The target was the chemotaxis protein CheW.

Target sequence: MEDFKAIIFSVGNVKFGIDINRVFSIDRMASVTVLPRLPSYMRGVLELRGEVIPLIDLRQFLLEYDDSEEMNSTRIITVKVDEQPIGLVVDAATDVLNISAHTIQRPNLDYEDISFILGVSKLNEDLLILLDIDKLLENITNLKELLQRI

Starting minibinder sequence: SRREEFERRYRELVEIVASEFESEEVRRRVVEFAMRYRRFMVRVFLAVYSELFDEAQKNFLRSLL

This is the structural model for those sequences.
């Protein structure tokens, strides 16, 4: 594992990070077009820079929390999975930090149930949970088909 | 109640992980997060912090999934 820069964001009161090279934009929350028959964690779609992008509420998708509130700090982090842009709704996006690979406490191989956790880092004596975005979103079946319905 | 007993036992394990952080503010935030998002944090505890727990504690954590 090599050193990398991470975008730091909040879900709840805990910090998460993803590789900044996987991030295409960070935008303010805007009006969402709701589509029928979407999973509960999929808020709908919105248009960013001429593209219609599905929104995944990370609070619901990652944490299985039913009650999500929007705040002025709410942000959309756009990533691509198999060339499809996907917007991740988070509570705040605050920093870009260098993460040294040797500071990451990696998961034990015996616990494969949580493959999307790249590891945990203590950053300035704070908890930072690092995510593998490809593995996190592997369970979004039919996303390309859902986008074609737009 | 049985639910209160489970929550108390889980909180005890959460406090073990929280004690790895020097800041009291960080410890409080870790506890609040872990109590609110139990299923996610149990997976993190088992995956990353398993060395802090004996087998009985790990089995209890697995039972919460």
């Amino acid at each position: 594992m090599e050193d990398f820069k991470a975008i730091i964001f909040s879900v709840g009161n805990v910090k998460f990070g993803i590789d900044i090279n996987r991030v295409f934009s960070i935008d303010r929350m805007a009006s969402v077009t709701v589509l029928p028959r979407l999973p509960s964690y999929m808020r709908g779609v919105l248009e960013l820079r001429g593209e219609v992008i599905p929104l995944i509420d990370l609070r619901q998708f990652l944490l299985e929390y039913d009650d999500s509130e929007e705040m002025n700090s709410t942000r959309i982090i756009t990533v691509k999975v198999d060339e499809q842009p996907i917007g991740l709704v988070v509570d705040a996006a605050t920093d870009v930090l260098n993460i040294s690979a040797h500071t990451i406490q990696r998961p034990n191989l015996d616990y494969e149930d949580i493959s999307f956790i790249l590891g945990v880092s203590k950053l300035n004596e704070d908890l930072l949970i690092l995510l593998d975005i490809d593995k996190l979103l592997e369970n979004i079946t039919n996303l390309k088909e859902l986008l074609q319905r737009i | 109640s049985r639910r209160e007993e489970f929550e108390r036992r889980y909180r005890e394990l959460v406090e073990i992980v929280a004690s790895e952080f020097e800041s009291e503010e960080v410890r409080r935030r870790v506890v609040e997060f872990a109590m609110r998002y139990r299923r996610f944090m149990v997976r993190v505890f088992l995956a990353v912090y398993s060395e802090l727990f004996d087998e009985a504690q790990k089995n209890f954590l697995r039972s919460l999934l």

All the structures and binding effects described here were predicted by computation, and none was measured in a laboratory.

The first round made the swaps F21N/R36W/M41Y/L46V in the binder. What they did, basically, was reduce predicted binding. Beforehand, F21 had rested against the target's K122, D126 and L127, R36 had hydrogen-bonded to its Y65, M41 had grazed its L127 and I129, and L46 had leaned on its Y111. The variant could not be placed reliably, and no single swap could be blamed. The starting design remained the template, the running best on which each new round was built.

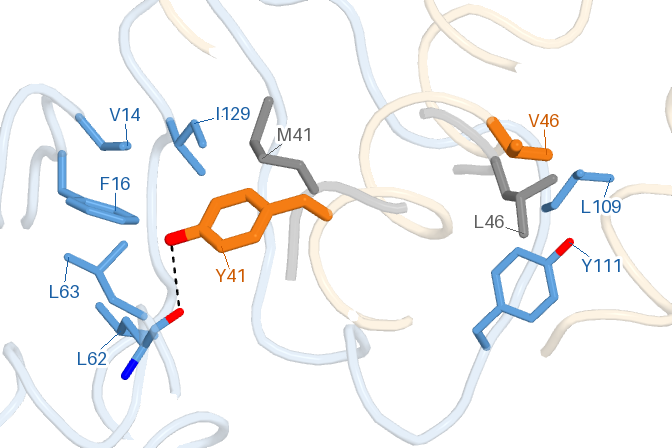
M41Y and L46V near target Y111, I129 and F16, with old side chains in gray, new ones in orange and target residues in blue. Dashes in these pictures mark polar contacts in a single prediction; the text follows the consensus of the predictions, so the two can differ.

Next came Y37L, in the loop between the binder's second and third helices. Incorporating it was predicted to reduce affinity. The tyrosine had lain against target L63 and Y65, and with leucine no dependable bound structure emerged. Perhaps that surface needed a broad ring more than simple greasiness.

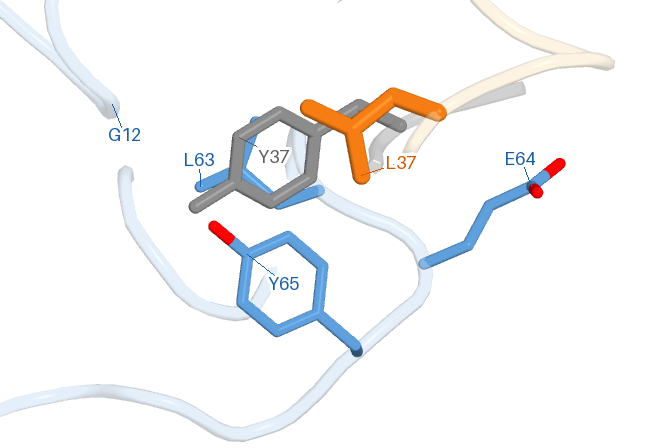
Y37L beside target L63, E64 and Y65.

Round three tried V30I, in the binder's second helix. This variant's modelled grip on the target was tighter than before. Valine and isoleucine both nestled against target L127, so the likely gain was a snugger fit from the extra carbon. I30 went into the template.

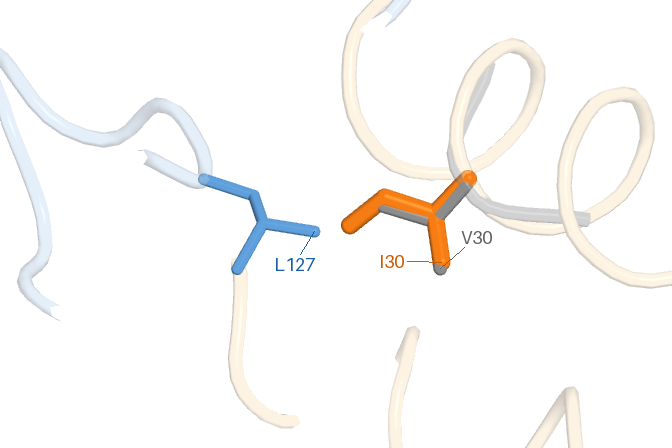
V30I next to target L127.

Round four combined F21R/R43G/L46S/E51A. What that did, basically, was weaken computed binding. The binder sat differently on the target. R21 kept none of the phenylalanine's hold around target L127, and G43 only brushed target I114, where arginine had packed. Position 46 moved from target Y111 to L109, and A51 lost the glutamate's hydrogen bond to target Q105. With so much shifting together, the cause stayed open.

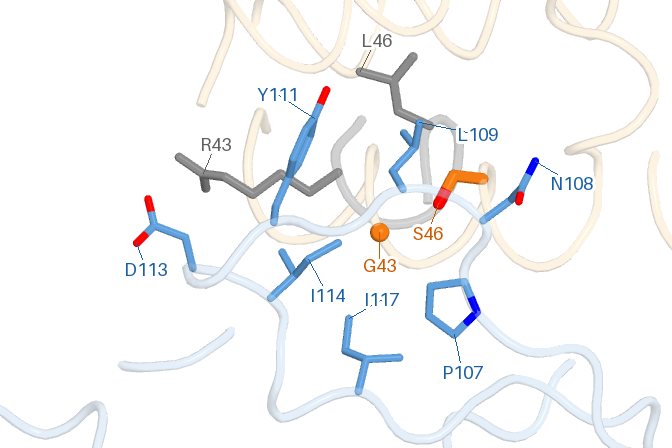
R43G and L46S with target L109, Y111, D113 and I114.

Then came E22I, in the loop after the binder's first helix. Incorporating it left predicted affinity about the same. E22 had sat near another negative charge, target E125, which isoleucine merely skimmed. Removing a repulsion sounded helpful, but binder F40 also lost contact with target L62. Either the changes offset each other or neither mattered much, and the template kept E22.

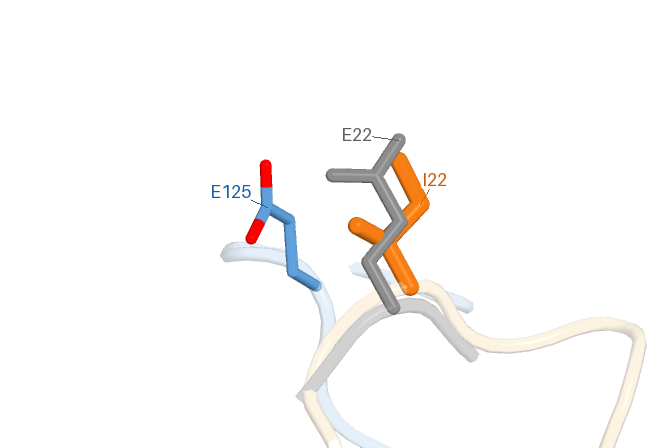
E22I beside target E125.

Round six returned to the other loop with Y37R. The variant's predicted grip was looser than before. Arginine still lay against target L63 and Y65. Farther off, binder A47 traded target Y111 for I114, and binder R62 gained a hydrogen bond to target Y111. Those contacts did not clearly explain the loss, although the leucine and arginine results together suggested a preference for the aromatic ring.

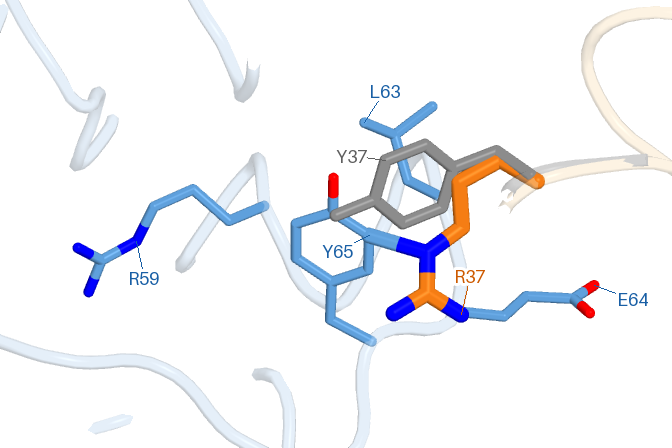
Y37R with target L63, E64 and Y65.

Round seven was I30L. What this swap did, basically, was lower modelled binding. Isoleucine had sat firmly against target L127, whereas leucine hardly reached it. The two have the same atoms, so shape was the likely difference: isoleucine, like valine, branches right beside the backbone, and that seemed to put bulk where the target could use it.

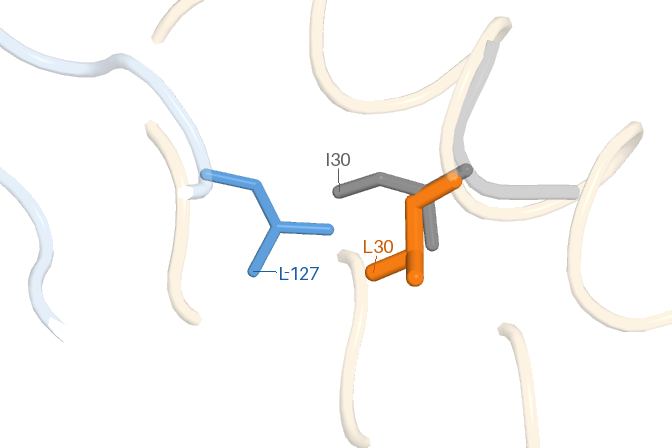
I30L next to target L127.

Round eight tried F21A alone. Incorporating it was predicted to reduce affinity sharply. The phenylalanine had covered target K122, D126 and L127, and once it was cut back to a methyl group, the binder had no trustworthy placement. That pointed to the ring as an anchor, probably burying the target's leucine and the oily stem of its lysine.

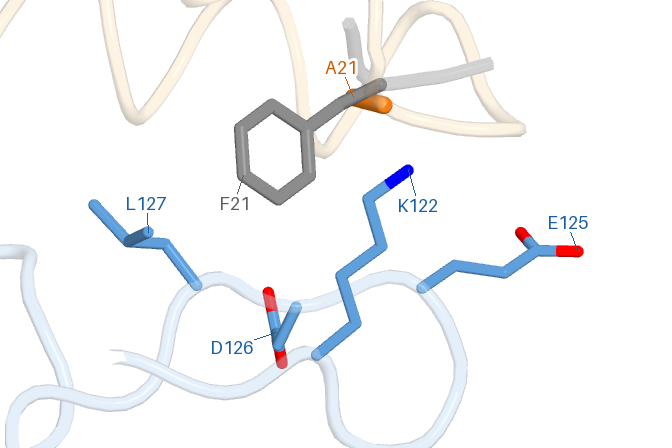
F21A with target K122, D126 and L127.

At the same position, round nine tried F21Y. This variant's computed grip was tighter than before. Tyrosine met the same target residues, K122, D126 and L127, so the aromatic anchor was preserved. No new hydrogen bond appeared, and the contacts left the benefit of the hydroxyl unexplained. Y21 joined I30 in the template.

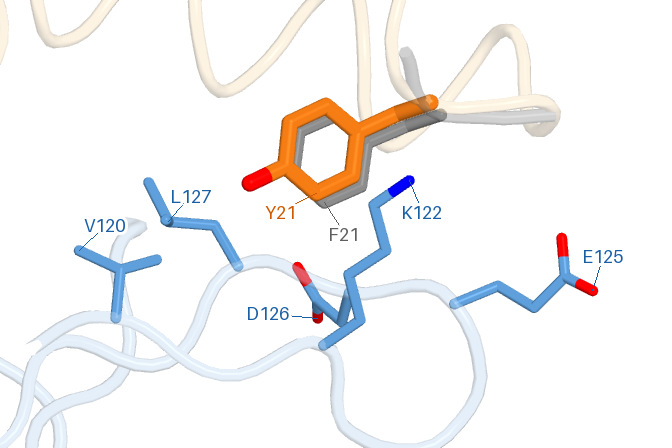
F21Y with target V120, K122, D126 and L127.

Round ten made the swap R29K in the second helix. What it did, basically, was leave predicted binding about where it was. Lysine kept the salt bridge to target D126 but gave up arginine's packing against target N13 and its hydrogen bond to that backbone. Meanwhile, binder S50 gained a hydrogen bond to target N108, and binder Y21 slipped off D126. The arginine's hold on N13 looked dispensable, but with nothing gained overall, R29 stayed.

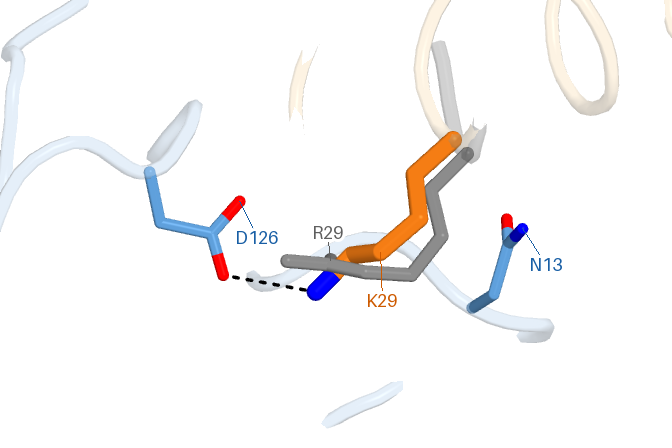
R29K with target N13 and D126.

One helical turn away came V26K. Incorporating it reduced the expected affinity. Valine had rested on target D126, and lysine kept that contact while also lying along target E125 and hydrogen-bonding to its backbone. However, binder Y21 lost target D126, and binder R29 let go of target N13. Similar losses had been tolerated in the previous round, so the cost may have come from confining a long, charged side chain here. The template kept valine.

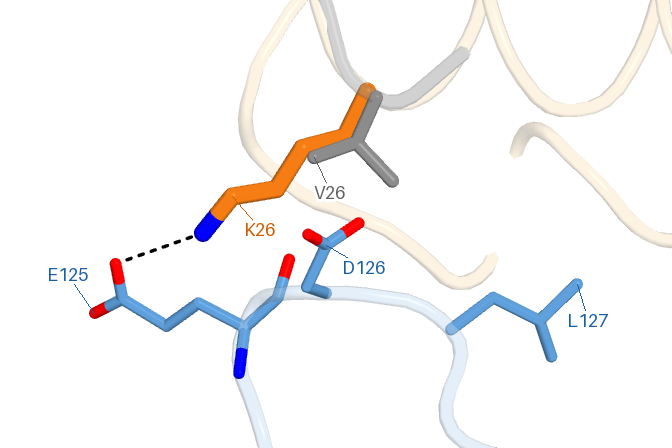
V26K with target E125, D126 and L127.

Round twelve tried F33Q, farther along the second helix. The variant's predicted grip was far tighter than before. Phenylalanine had pressed against a hydrophobic group of target residues, V14, F16 and L63. Glutamine kept V14, settled against target N13 and hydrogen-bonded to its backbone, while binder R29 and E32 released that residue. New packing also appeared between binder V26 and target E125, binder Y37 and target V14, and binder Y49 and target Q105.

So why would giving up a ring help? Plausibly, the amide suited the exposed backbone just before a target strand, and the slimmer side chain let the rest of the binder settle closer. Q33 entered the template.

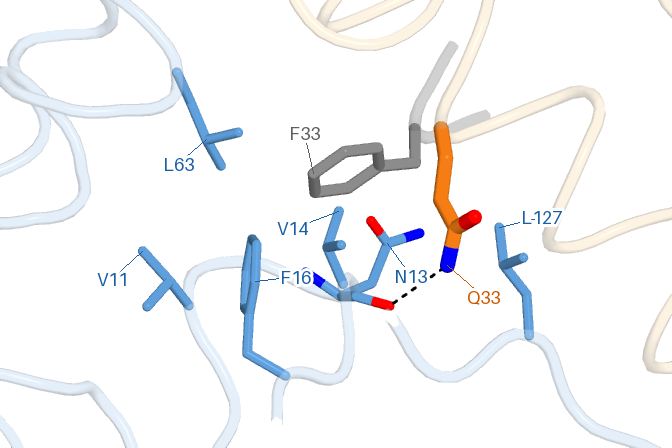
F33Q with target N13, V14, F16 and L63.

Round thirteen brought E22S/E25G/V42A/R43K. What the set did, basically, was boost computed binding. Neither S22 nor A42 held a lasting contact, but the backbone of G25 hydrogen-bonded to target E125, as did binder S23. K43 kept arginine's contact with target I114 and added F116. Binder V26 reached target K122 and binder V44 reached target I117, while binder E20 and Y21 let go of K122, and Y21 also left target D126.

Clearing acidic side chains may have eased the approach to target E125, although removing E22's charge alone had not helped earlier. No swap could be credited separately, and all four were carried forward.

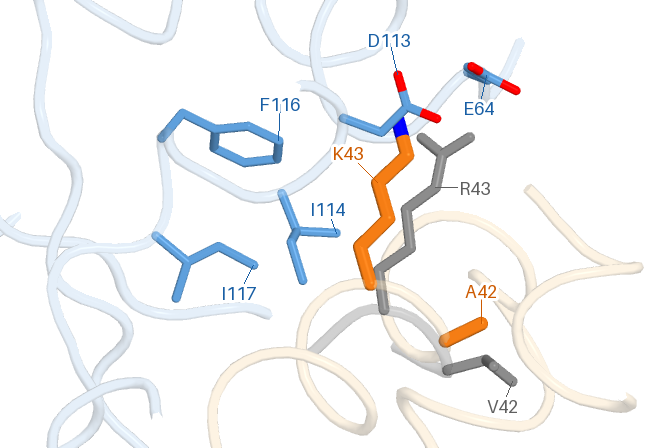
R43K and V42A with target D113, I114, F116 and I117.

Round fourteen tested E32D/R36Y/R39F/E51G. Incorporating these was predicted to lower affinity. D32 lost a faint touch on target N13, and G51 lost the packing against target N108. Y36 stayed on target Y65, now hydrogen-bonding through its own backbone. F39 still lay against target E64 but could not replace arginine's salt bridge. Elsewhere, binder E20 and Y21 regained target K122, while binder S23, V26 and K43 lost their recent gains. The missing salt bridge was a reasonable suspect, though it was never isolated.

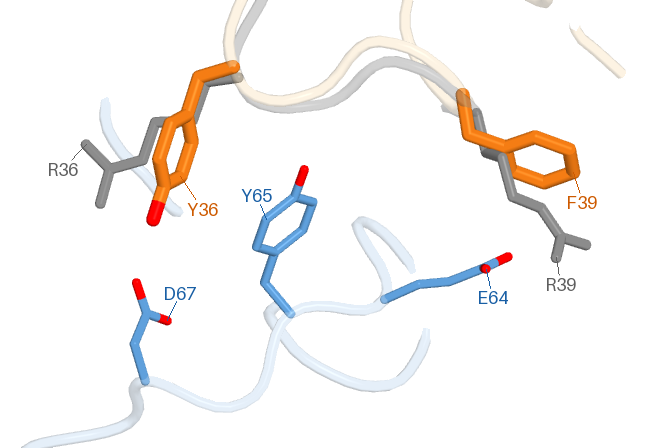
R36Y and R39F with target E64, Y65 and D67.

Round fifteen combined R29K/R36F/F40Q/K43H. This variant's modelled grip was far looser than before, and no credible bound arrangement was found. In the template, F40 had sat among target F16, L62, L63, F116 and I129, while R29 paired with target D126, R36 bonded to target Y65, and K43 lay across target I114 and F116. R29K alone had been harmless on an earlier template. Putting polar glutamine into that hydrophobic cluster seemed the likeliest trouble, but the other swaps could have contributed.

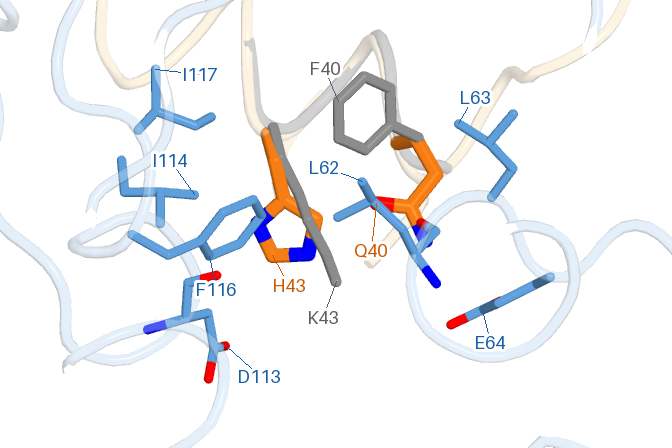
F40Q and K43H, with the variant laid onto the template's pose, near target L62, L63, I114 and F116.

Then came V26I/R29A/R36L/A47S. What these did, basically, was leave expected binding roughly unchanged. A29 gave up the salt bridge to target D126, and L36 gave up target Y65. On the other hand, I26 added packing against target D126 and a backbone-to-backbone hydrogen bond with target E125, and binder Y21 regained target K122. S47 behaved like alanine, keeping its backbone bond to target N108 and its place against I114 and I117. The gains may have balanced the losses, or the arginines may have contributed little. The template stood.

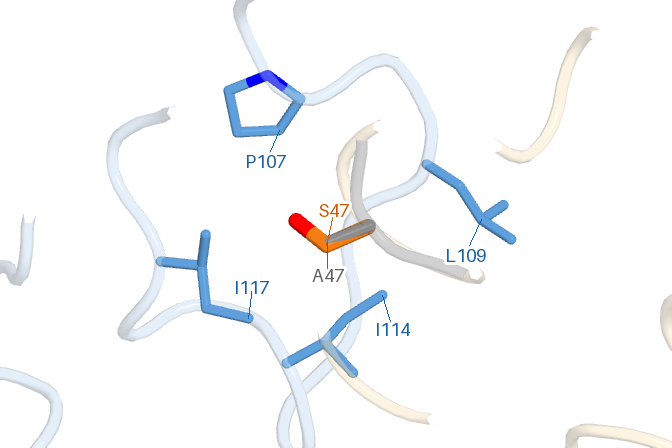
A47S with target P107, L109, I114 and I117.

Round seventeen tried Y21F/V26L/Q33L/L52E. Incorporating them reduced computed affinity. F21 added target Q105 and K122 to its contact with L127, L26 added target D126 and a backbone hydrogen bond to E125, and position 52 stayed clear of the target. But L33 only grazed target N13, V14 and L127. Glutamine's bond to the N13 backbone was gone, though binder R29 picked one up, and binder F40 and K43 both lost target F116. The result fitted the earlier preference for Y21 and Q33 without singling out either.

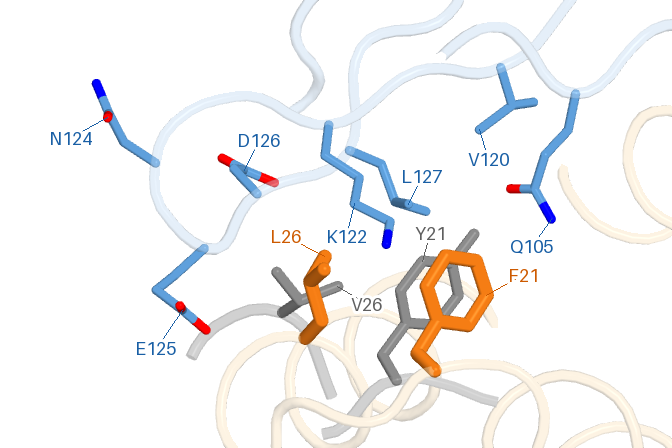
V26L and Y21F with target Q105, K122, E125, D126 and L127.

The best design overall was therefore the template from round thirteen. It carried F21Y/E22S/E25G/V30I/F33Q/V42A/R43K and was predicted to bind far better than the starting design, with a confidently modelled interface.

Final sequence: SRREEFERRYRELVEIVASEYSSEGVRRRIVEQAMRYRRFMAKVFLAVYSELFDEAQKNFLRSLL

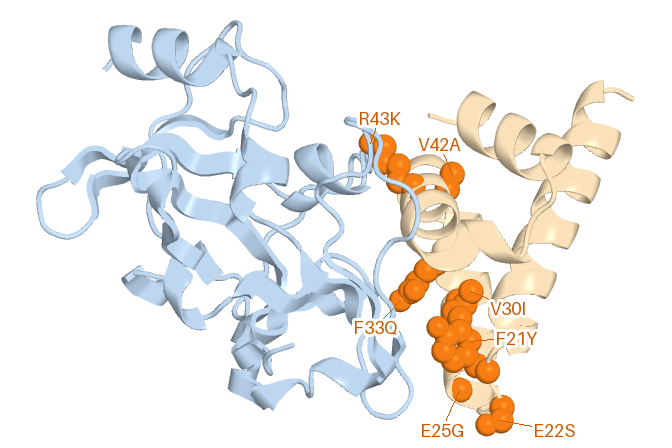
The whole final complex, with the target in pale blue, the binder in pale orange and side chains that differ from the start as orange spheres.

So what did CheW want from a binder? Against target L127, the predictions favored an aromatic ring at binder position 21, tyrosine over phenylalanine, and isoleucine at 30 over valine or leucine. They strongly favored glutamine over phenylalanine at 33, where it bonded to the backbone of target N13, and they preferred tyrosine at 37, against target L63 and Y65. On less direct evidence, they favored keeping F40 in the target's hydrophobic cluster, R39 opposite target E64, a long side chain such as lysine at 43 over target I114 and F116, and small, uncharged residues at 22 and 25 near target E125. At 47, either alanine or serine preserved the backbone bond to target N108, and positions 29 and 36 appeared more forgiving than their contacts suggested.

The predictions argued against stripping the ring from 21 or 37, putting leucine at 30 or lysine at 26, and, more tentatively, making 40 polar. Overall, they favored well-fitted hydrophobic side chains on the target's oily patches and a hydrogen-bonding partner where its backbone lay exposed.